# Substitutions in a minibinder against the arginine repressor

The target was the arginine repressor of Bifidobacterium animalis.

Target sequence: MSEQTGSESSNGASGVGRPSTRAARLQMVRQLLADNVVTSQAQLSELLAREGFPVTQATMSRDLDEVNAAKTRLADGTIAYAVADQVPLATVPESNGQGRGEQQLAKILTGLVVSVAHASNFVIVHTPAGAAQYVASGIDKHSIDGVLGTIAGDDTILIICSDDTTAGRRAEWMLRISSRS

Starting binder sequence: SNKDIKDLSKEQLKELIAKLKELKEAVKSEDGKDLKKAKKLIKILAKSYAKYGIDGKEAKEVMIYVLKKMGKKGFLRAIRKMIKLQKELAAAQ

Co-folded model of the target and the binder:
């Protein structure tokens, strides 16, 4: 029950210059993104260097991927890096401002959406046999506005939306992005 | 068709949650025989949706479809998810 105690000897010796563990660097990335509005990799790299973690551009990009950070539109319109578990679902942008996220979802859906229908606040998606959980996981990971959650069987997904209008829009949208053949 | 589940009051959500829990227990407790009981409870739940301005006819059709398509296990997962989401909506009020 005591797994809260980090047995990691996160040695806070600021005089060391460069801690040897990748975990310490990734934790600092998470902290900097939580504590600052960071709009570029260059800005984050500078903040990291001030904390004793100078990194190359390639390492910075890799660290951002590792912590699952992405540019997200904030409520005031600013586009900034955020880690998904630091962003409440209610603040996920409505617009298509995240073209990379939509493209990733389109790749997941392409060839795996047999049909889409909606009724009430529900969307029903049919997939090939065995694909429903894979597709539903992709939907959940992308935190789509107005989608409250999904349930997958073997070849069928129930998507629960916040309202009837949203269900219709999401059904049409999923057909559109999955039809890229 | 004209009201959203997120617009329901805490009391209305509690009523729907209670009916969903009854439906969950009916589905859990039977092997085939309680499909009639489950379908009856689905109709009652749909009436409660309709009372609150949500198109209960479509919700009934979806629930019956999910029961047929995903079987007992899939339907129970769907009910549990609906209960969780409605509890979260009620707590947010």

All structures and binding outcomes were predictions from computer-modelled interfaces, and none was measured.

## Step 1: K69L/M70K

The first step altered two neighbours in helix 3 of the starting binder, which served as the initial template. It had no reliable placement on the target, so their contacts were unknown. By prediction, K69L/M70K probably impaired binding, and it was dropped. The variant could not be placed either, leaving no contacts to explain the decline.

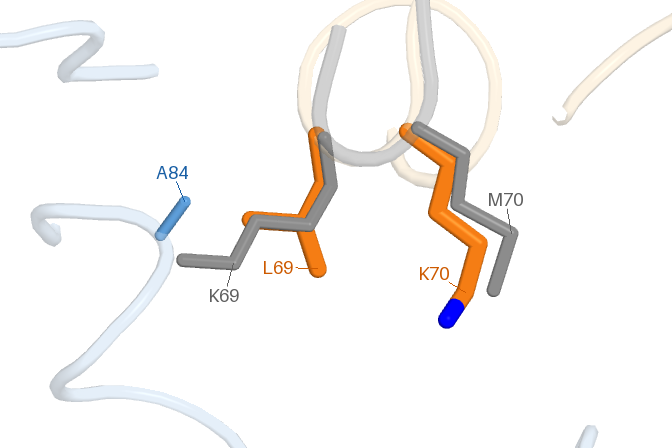
K69L/M70K near target A84, with old side chains in gray, new ones in orange and target residues in blue. In every panel, a dashed line is a polar contact in that particular model; the text counts only contacts that most of the models share.

## Step 2: R77I/L85M

In helix 4, R77I removed a positive charge and L85M introduced a more flexible nonpolar side chain. Neither original residue had assignable contacts. Had the pair been adopted, the target would be expected to be held more weakly. The binding geometry stayed uncertain, as did the cause.

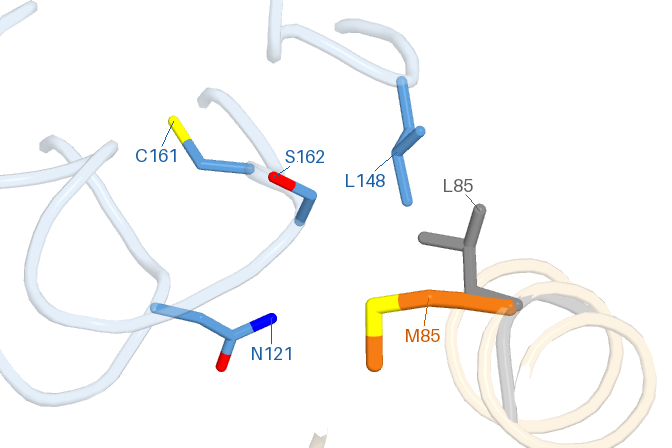
L85M with target N121, L148, C161 and S162.

## Step 3: A78E/L85E

Two nonpolar residues of helix 4, both without known partners, became glutamates. The prediction marked A78E/L85E as a loser for binding, and the template was retained. No dependable complex emerged to show how the added charges acted.

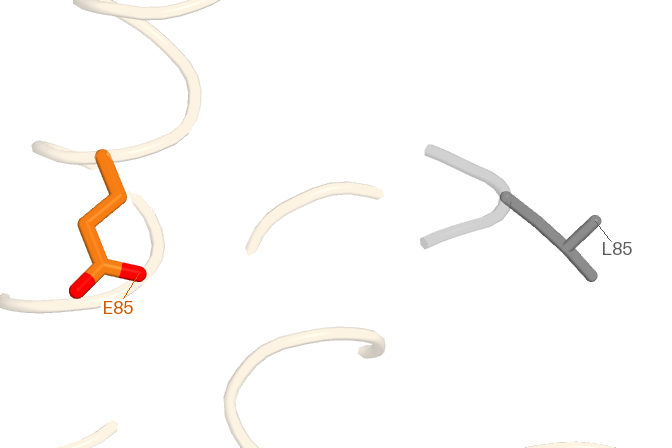
L85E, with no target residue near enough to be drawn.

## Step 4: D4N/E58T

This step neutralized the binder's D4, in a loop, and E58, in helix 3, whose contacts were likewise undefined. The predicted affinity with D4N/E58T trailed that of the template, which was kept. Without a settled binding mode, the loss had no structural explanation.

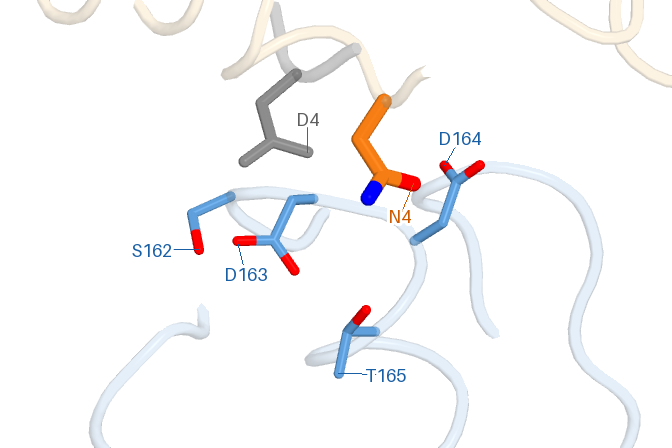
D4N with target S162, D163, D164 and T165.

## Step 5: K3R/R77W

K3R exchanged one basic loop residue for another, while R77W put a large aromatic group on helix 4. Neither old side chain had established contacts. The change seemed to help predicted binding, and K3R/R77W became the template.

The binder now had a defined placement. Its W77 lay against target strand residues G149, T150, I151, L158 and I160, whereas R3 only grazed target D164. Glycine's lack of a side chain plausibly left room for the flat indole ring among the nonpolar groups. This suggested W77 as the main contributor, although the step did not separate the substitutions.

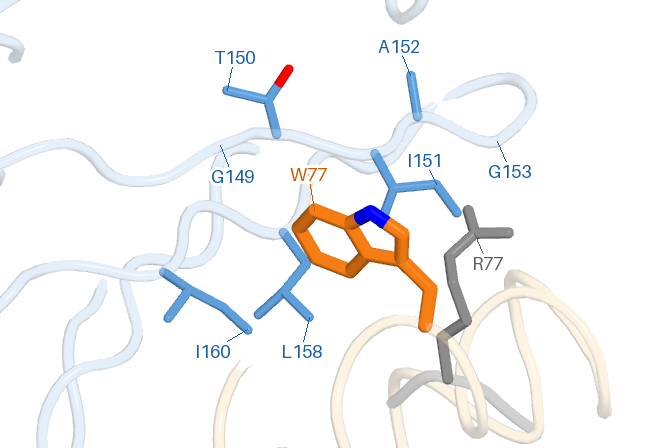
R77W with target G149, T150, I151, L158 and I160.

## Step 6: E58S/L85D

E58S shortened a helix 3 residue that rested on target A119, and L85D put a charge where leucine had met target L148 and S162. According to the model, the pair probably impaired binding severely, and it was rejected. The binder lost its defined placement. Burying a carboxylate beside target L148 may have been costly, but E58S could also have contributed.

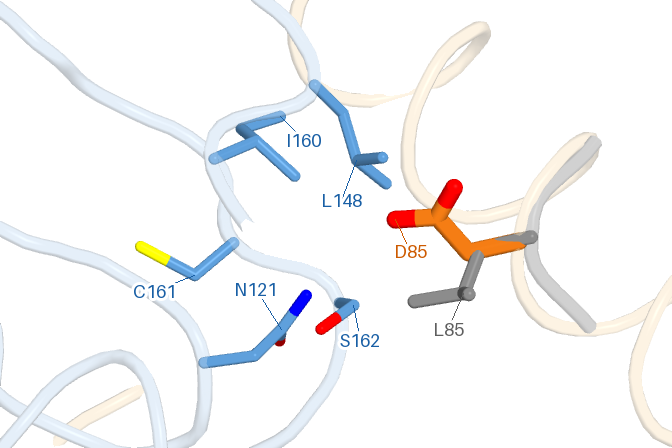
L85D with target N121, L148, I160, C161 and S162.

## Step 7: R3T/L85F

The binder's R3, in marginal contact with target D164, became threonine, and its L85, against target L148 and S162, became phenylalanine. Adopting R3T/L85F was predicted to leave the target held far more weakly, so the template stood. No reliable complex was obtained. The rigid ring may have fitted poorly in the space leucine occupied, though removing a positive charge near an acidic target loop was another possible cause.

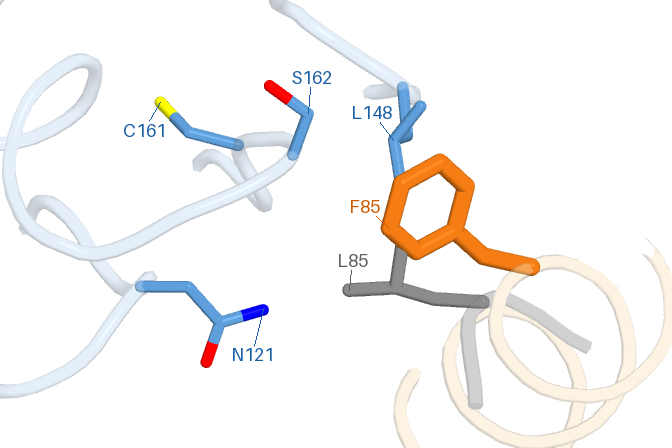
L85F with target N121, L148, C161 and S162.

## Step 8: K6H/A59E

K6H replaced a loop lysine that formed a salt bridge with target D163. A59E lengthened a helix 3 residue that only brushed target A119, S120 and F122. The pair was a predicted winner by a wide margin and was carried forward.

Binder H6 stayed against target D163 and hydrogen-bonded to the backbone of S162, while binder E59 hydrogen-bonded to target S120. Elsewhere, binder A78 gained contact with target F122, and binder M82 with target I160. Binder Y65 lost target T156, and binder M70 lost target I157 and L158. The new hydrogen bonds and adjusted packing may have outweighed both the lost salt bridge and the approach of binder E58 and E59 to the like-charged target D164. Neither substitution could be credited alone.

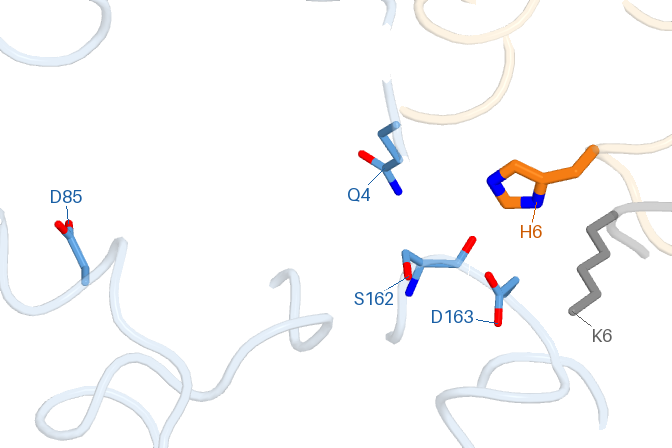
K6H with target Q4, D85, S162 and D163.

## Step 9: K81I

The binder's K81, which lay against target I160 from helix 4, was changed to isoleucine. The substitution seemed to hurt predicted binding greatly and was not kept. The variant could not be positioned with confidence. In this template, a long, flexible side chain may have fitted beside binder W77, one helical turn away, better than a β-branched one.

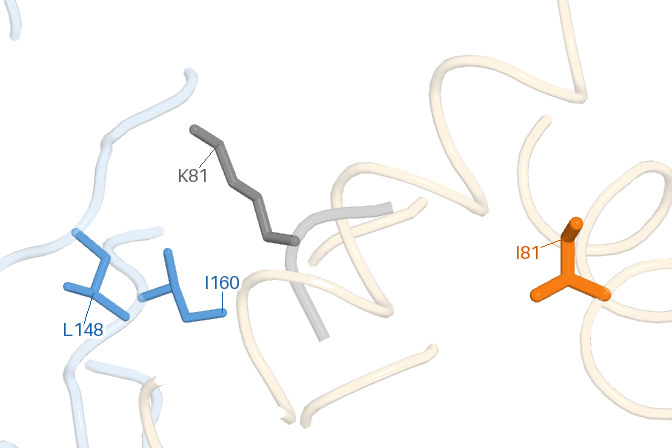
K81I with target L148 and I160.

## Step 10: D4R/M70W

D4R reversed the charge of a loop residue that sat near the acidic target D163 and D164, touching the latter and hydrogen-bonding to its backbone. M70W enlarged a helix 3 residue that contacted target I151, A152 and T156. The computed affinity fell far behind that of the template, and the pair was discarded. No trustworthy placement remained. Any electrostatic gain from arginine may have been outweighed by loss of the backbone hydrogen bond or by the bulk of tryptophan.

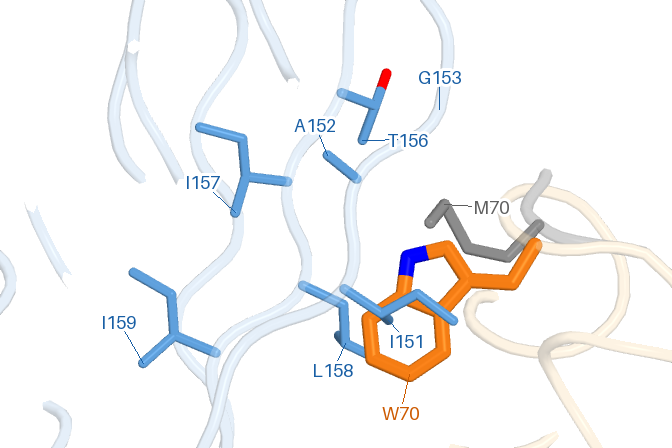
M70W with target I151, A152, G153, T156, I157 and L158.

## Step 11: K73W

Tryptophan replaced the binder's K73, a helix 4 residue that made only glancing contact with target I151. Had K73W been adopted, the modelled hold on the target would have been much weaker. The binder no longer had a clear binding mode, and the slight original contact did not explain so large a loss.

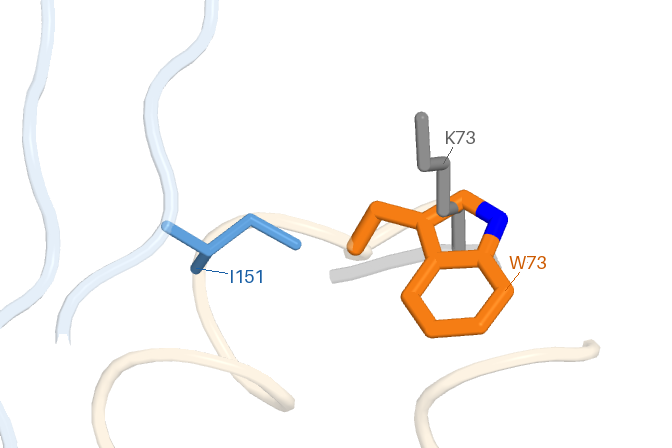
K73W with target I151.

## Step 12: D4Y/K81W

Aromatic residues replaced binder D4, which hydrogen-bonded to the backbone of target D164, and binder K81, which rested on target I160. D4Y/K81W was a heavy loser in predicted binding, and the template was unchanged. New contacts could not be assigned. Tyrosine may have disturbed the close fit of the loop, or a second tryptophan may have crowded binder W77.

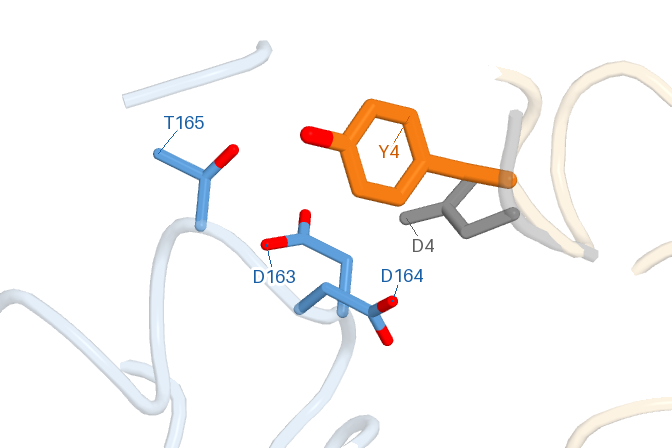
D4Y with target D163, D164 and T165.

## Step 13: M70F

The binder's M70, in contact with target I151, A152 and T156, was changed to phenylalanine. The model indicated that M70F probably improved binding, and it entered the template.

F70 kept target I151 and T156, gave up A152 and reached I157 and L158. Along the same helix, binder V66 gained contact with target F122, and binder K69 hydrogen-bonded to target T156. Binder A78 and M82 lost their respective contacts with target F122 and I160. The phenyl ring likely covered the nonpolar strand surface more fully than methionine and seated helix 3 better.

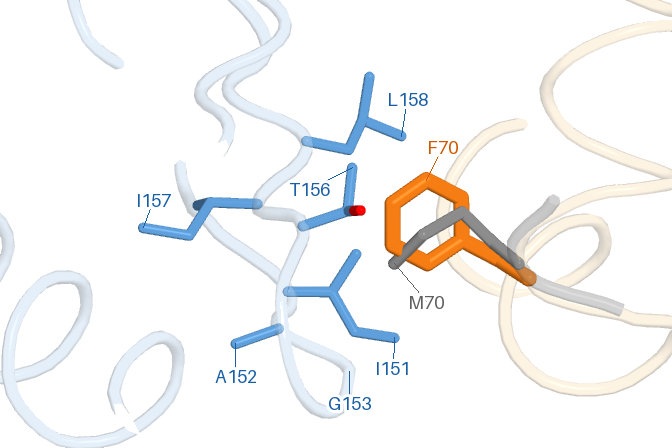
M70F with target I151, A152, G153, T156, I157 and L158.

## Step 14: F70W/A78V

F70W enlarged the ring lying on target I151, T156, I157 and L158, and A78V enlarged a helix 4 residue that scarcely reached target L158 and I160. The change seemed to hurt badly in the prediction and was rejected.

Binder W70 retained target T156 and L158 but exchanged I151 and I157 for A152 and G153. Binder V78 met target F122 and I160. Farther away, binder D4 lost its packing and hydrogen bond with target D164, and binder E58 no longer lay near that residue. The added bulk may have shifted the binder enough to disengage its loop.

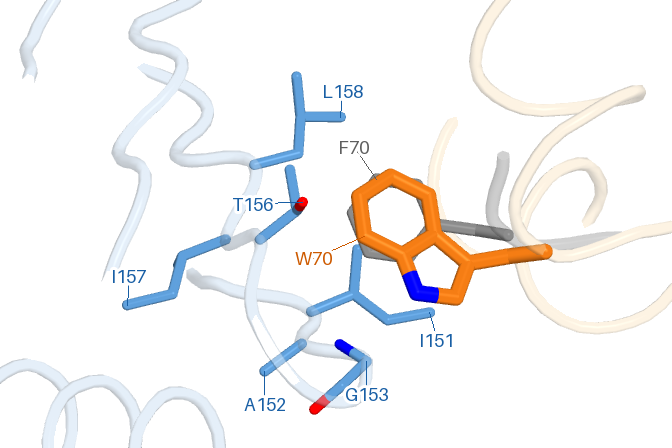
F70W with target I151, A152, G153, T156, I157 and L158.

## Step 15: E58H/V62Y

Both substitutions fell in helix 3. Binder E58 had contacted target A119 and hydrogen-bonded to the backbone of S120, close to the acidic D164. Binder V62 had sat against target A119 and F122. The predicted affinity with E58H/V62Y was far below that of the template, which was retained. The complex became uncertain. Tyrosine was possibly too large for the valine site, and histidine may have failed to preserve the hydrogen bond.

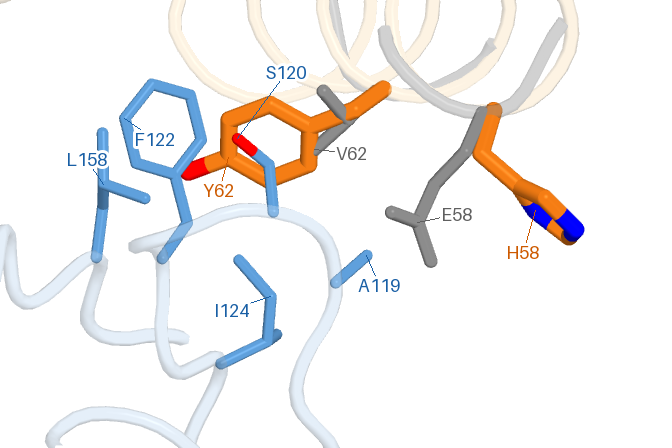
E58H/V62Y with target A119, S120, F122, I124 and L158.

## Step 16: K81M/M82Y

K81M replaced a lysine that, in this template, touched target I160 and hydrogen-bonded to the backbone of L148. M82Y replaced a methionine lying against target N121 and F122. With the pair in place, the target was expected to be held far more weakly, so neither substitution was kept. The variant had no dependable placement. Methionine could not donate the lysine's hydrogen bond, and tyrosine may have been too bulky, but their shares in the loss were unresolved.

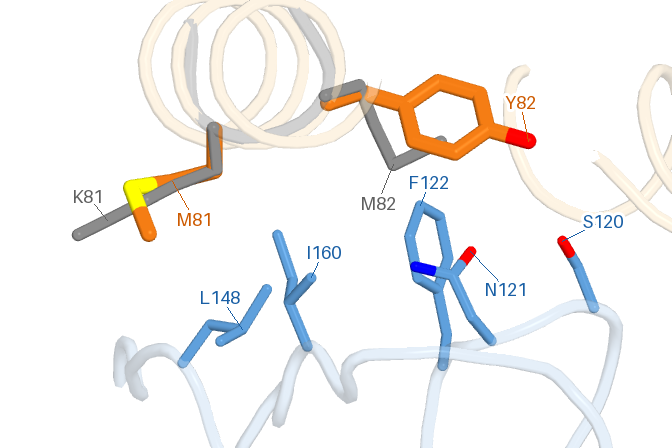
K81M/M82Y with target S120, N121, F122, L148 and I160.

## Step 17: R3K

R3K restored the starting lysine at a loop position that by now had no persistent target contact. The prediction rated it about neutral for binding, and the template kept R3. Lysine found no steady partner either, supporting the inference that R77W had driven the gain in step 5.

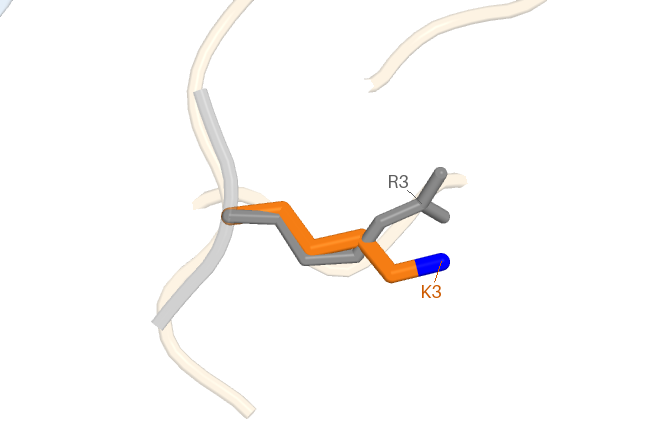
R3K, with no target residue close enough to appear.

## Step 18: W77R/K81I

W77R removed the indole covering target G149, T150, I151, L158 and I160. K81I removed the lysine that touched target I160 and bonded to the backbone of L148. The computed affinity roughly equalled that of the template, which remained in place.

Binder R77 hydrogen-bonded to the backbone of target T150 and leaned on I151. Binder I81 covered target L148, G149 and I160, while binder V66 lost target F122. The two positions appeared to have traded roles, with 81 now supplying nonpolar coverage and 77 the backbone hydrogen bond. That could explain the contrast with K81I alone in step 9, although the template had also acquired F70 since then.

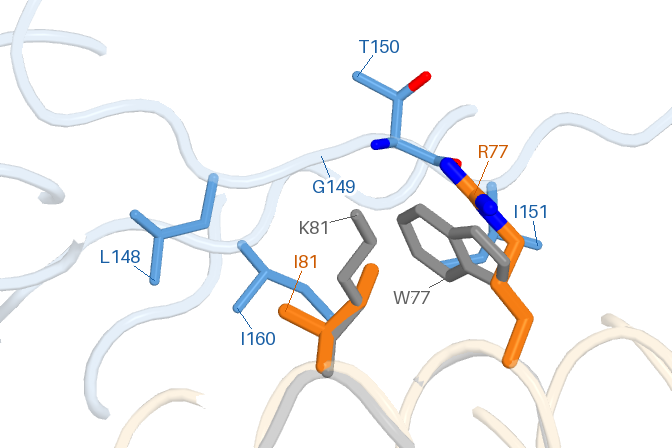
W77R/K81I with target L148, G149, T150, I151 and I160.

## Final design and target preferences

The best design was the template from step 13, carrying K3R/K6H/A59E/M70F/R77W. Its interface was modelled with confidence, and its predicted binding was far better than that of the start.

Final binder sequence: SNRDIHDLSKEQLKELIAKLKELKEAVKSEDGKDLKKAKKLIKILAKSYAKYGIDGKEEKEVMIYVLKKFGKKGFLWAIRKMIKLQKELAAAQ

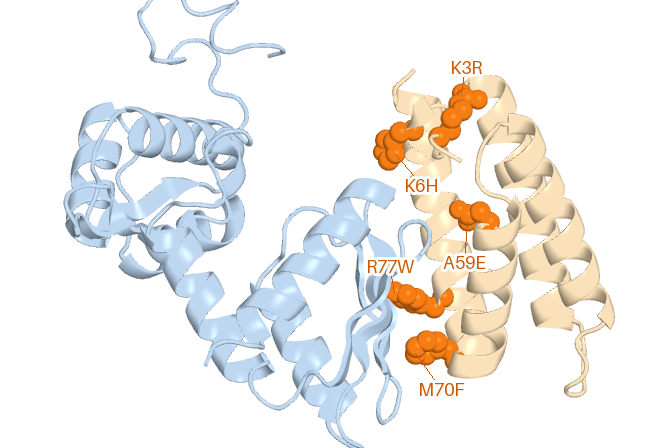
The final complex, with the target in pale blue, the binder in pale orange and side chains that differ from the start as orange spheres.

The predictions favored a binder that covered the target's nonpolar strands around I151, L158 and I160 with suitably sized side chains. Phenylalanine at binder position 70 had the most direct support. Positions 77 and 81 worked as a pair, one hydrophobic and the other long, basic and able to bond to the target backbone, with W77/K81 and R77/I81 about equivalent. Binder V62, V66 and M82 extended the nonpolar contact over target F122, while binder Y65 and L85 met target I124 and L148, respectively.

Polar residues completed the favored interface. Binder D4 and H6 engaged target D164 and D163, binder E58 and E59 hydrogen-bonded to target S120, and binder K69 formed a salt bridge with target D155 and a hydrogen bond with T156. Acidic residues that made hydrogen bonds were tolerated even near the target's acidic side chains.

The predictions disfavored K73W, and K81I while W77 was present. They also went against variants with tryptophan at binder position 70 or 81, tyrosine at 62 or 82, or any tested replacement of D4, E58 or L85, although that evidence came only from paired substitutions. Added bulk was favored at a few sites on the nonpolar strand surface and was otherwise best avoided.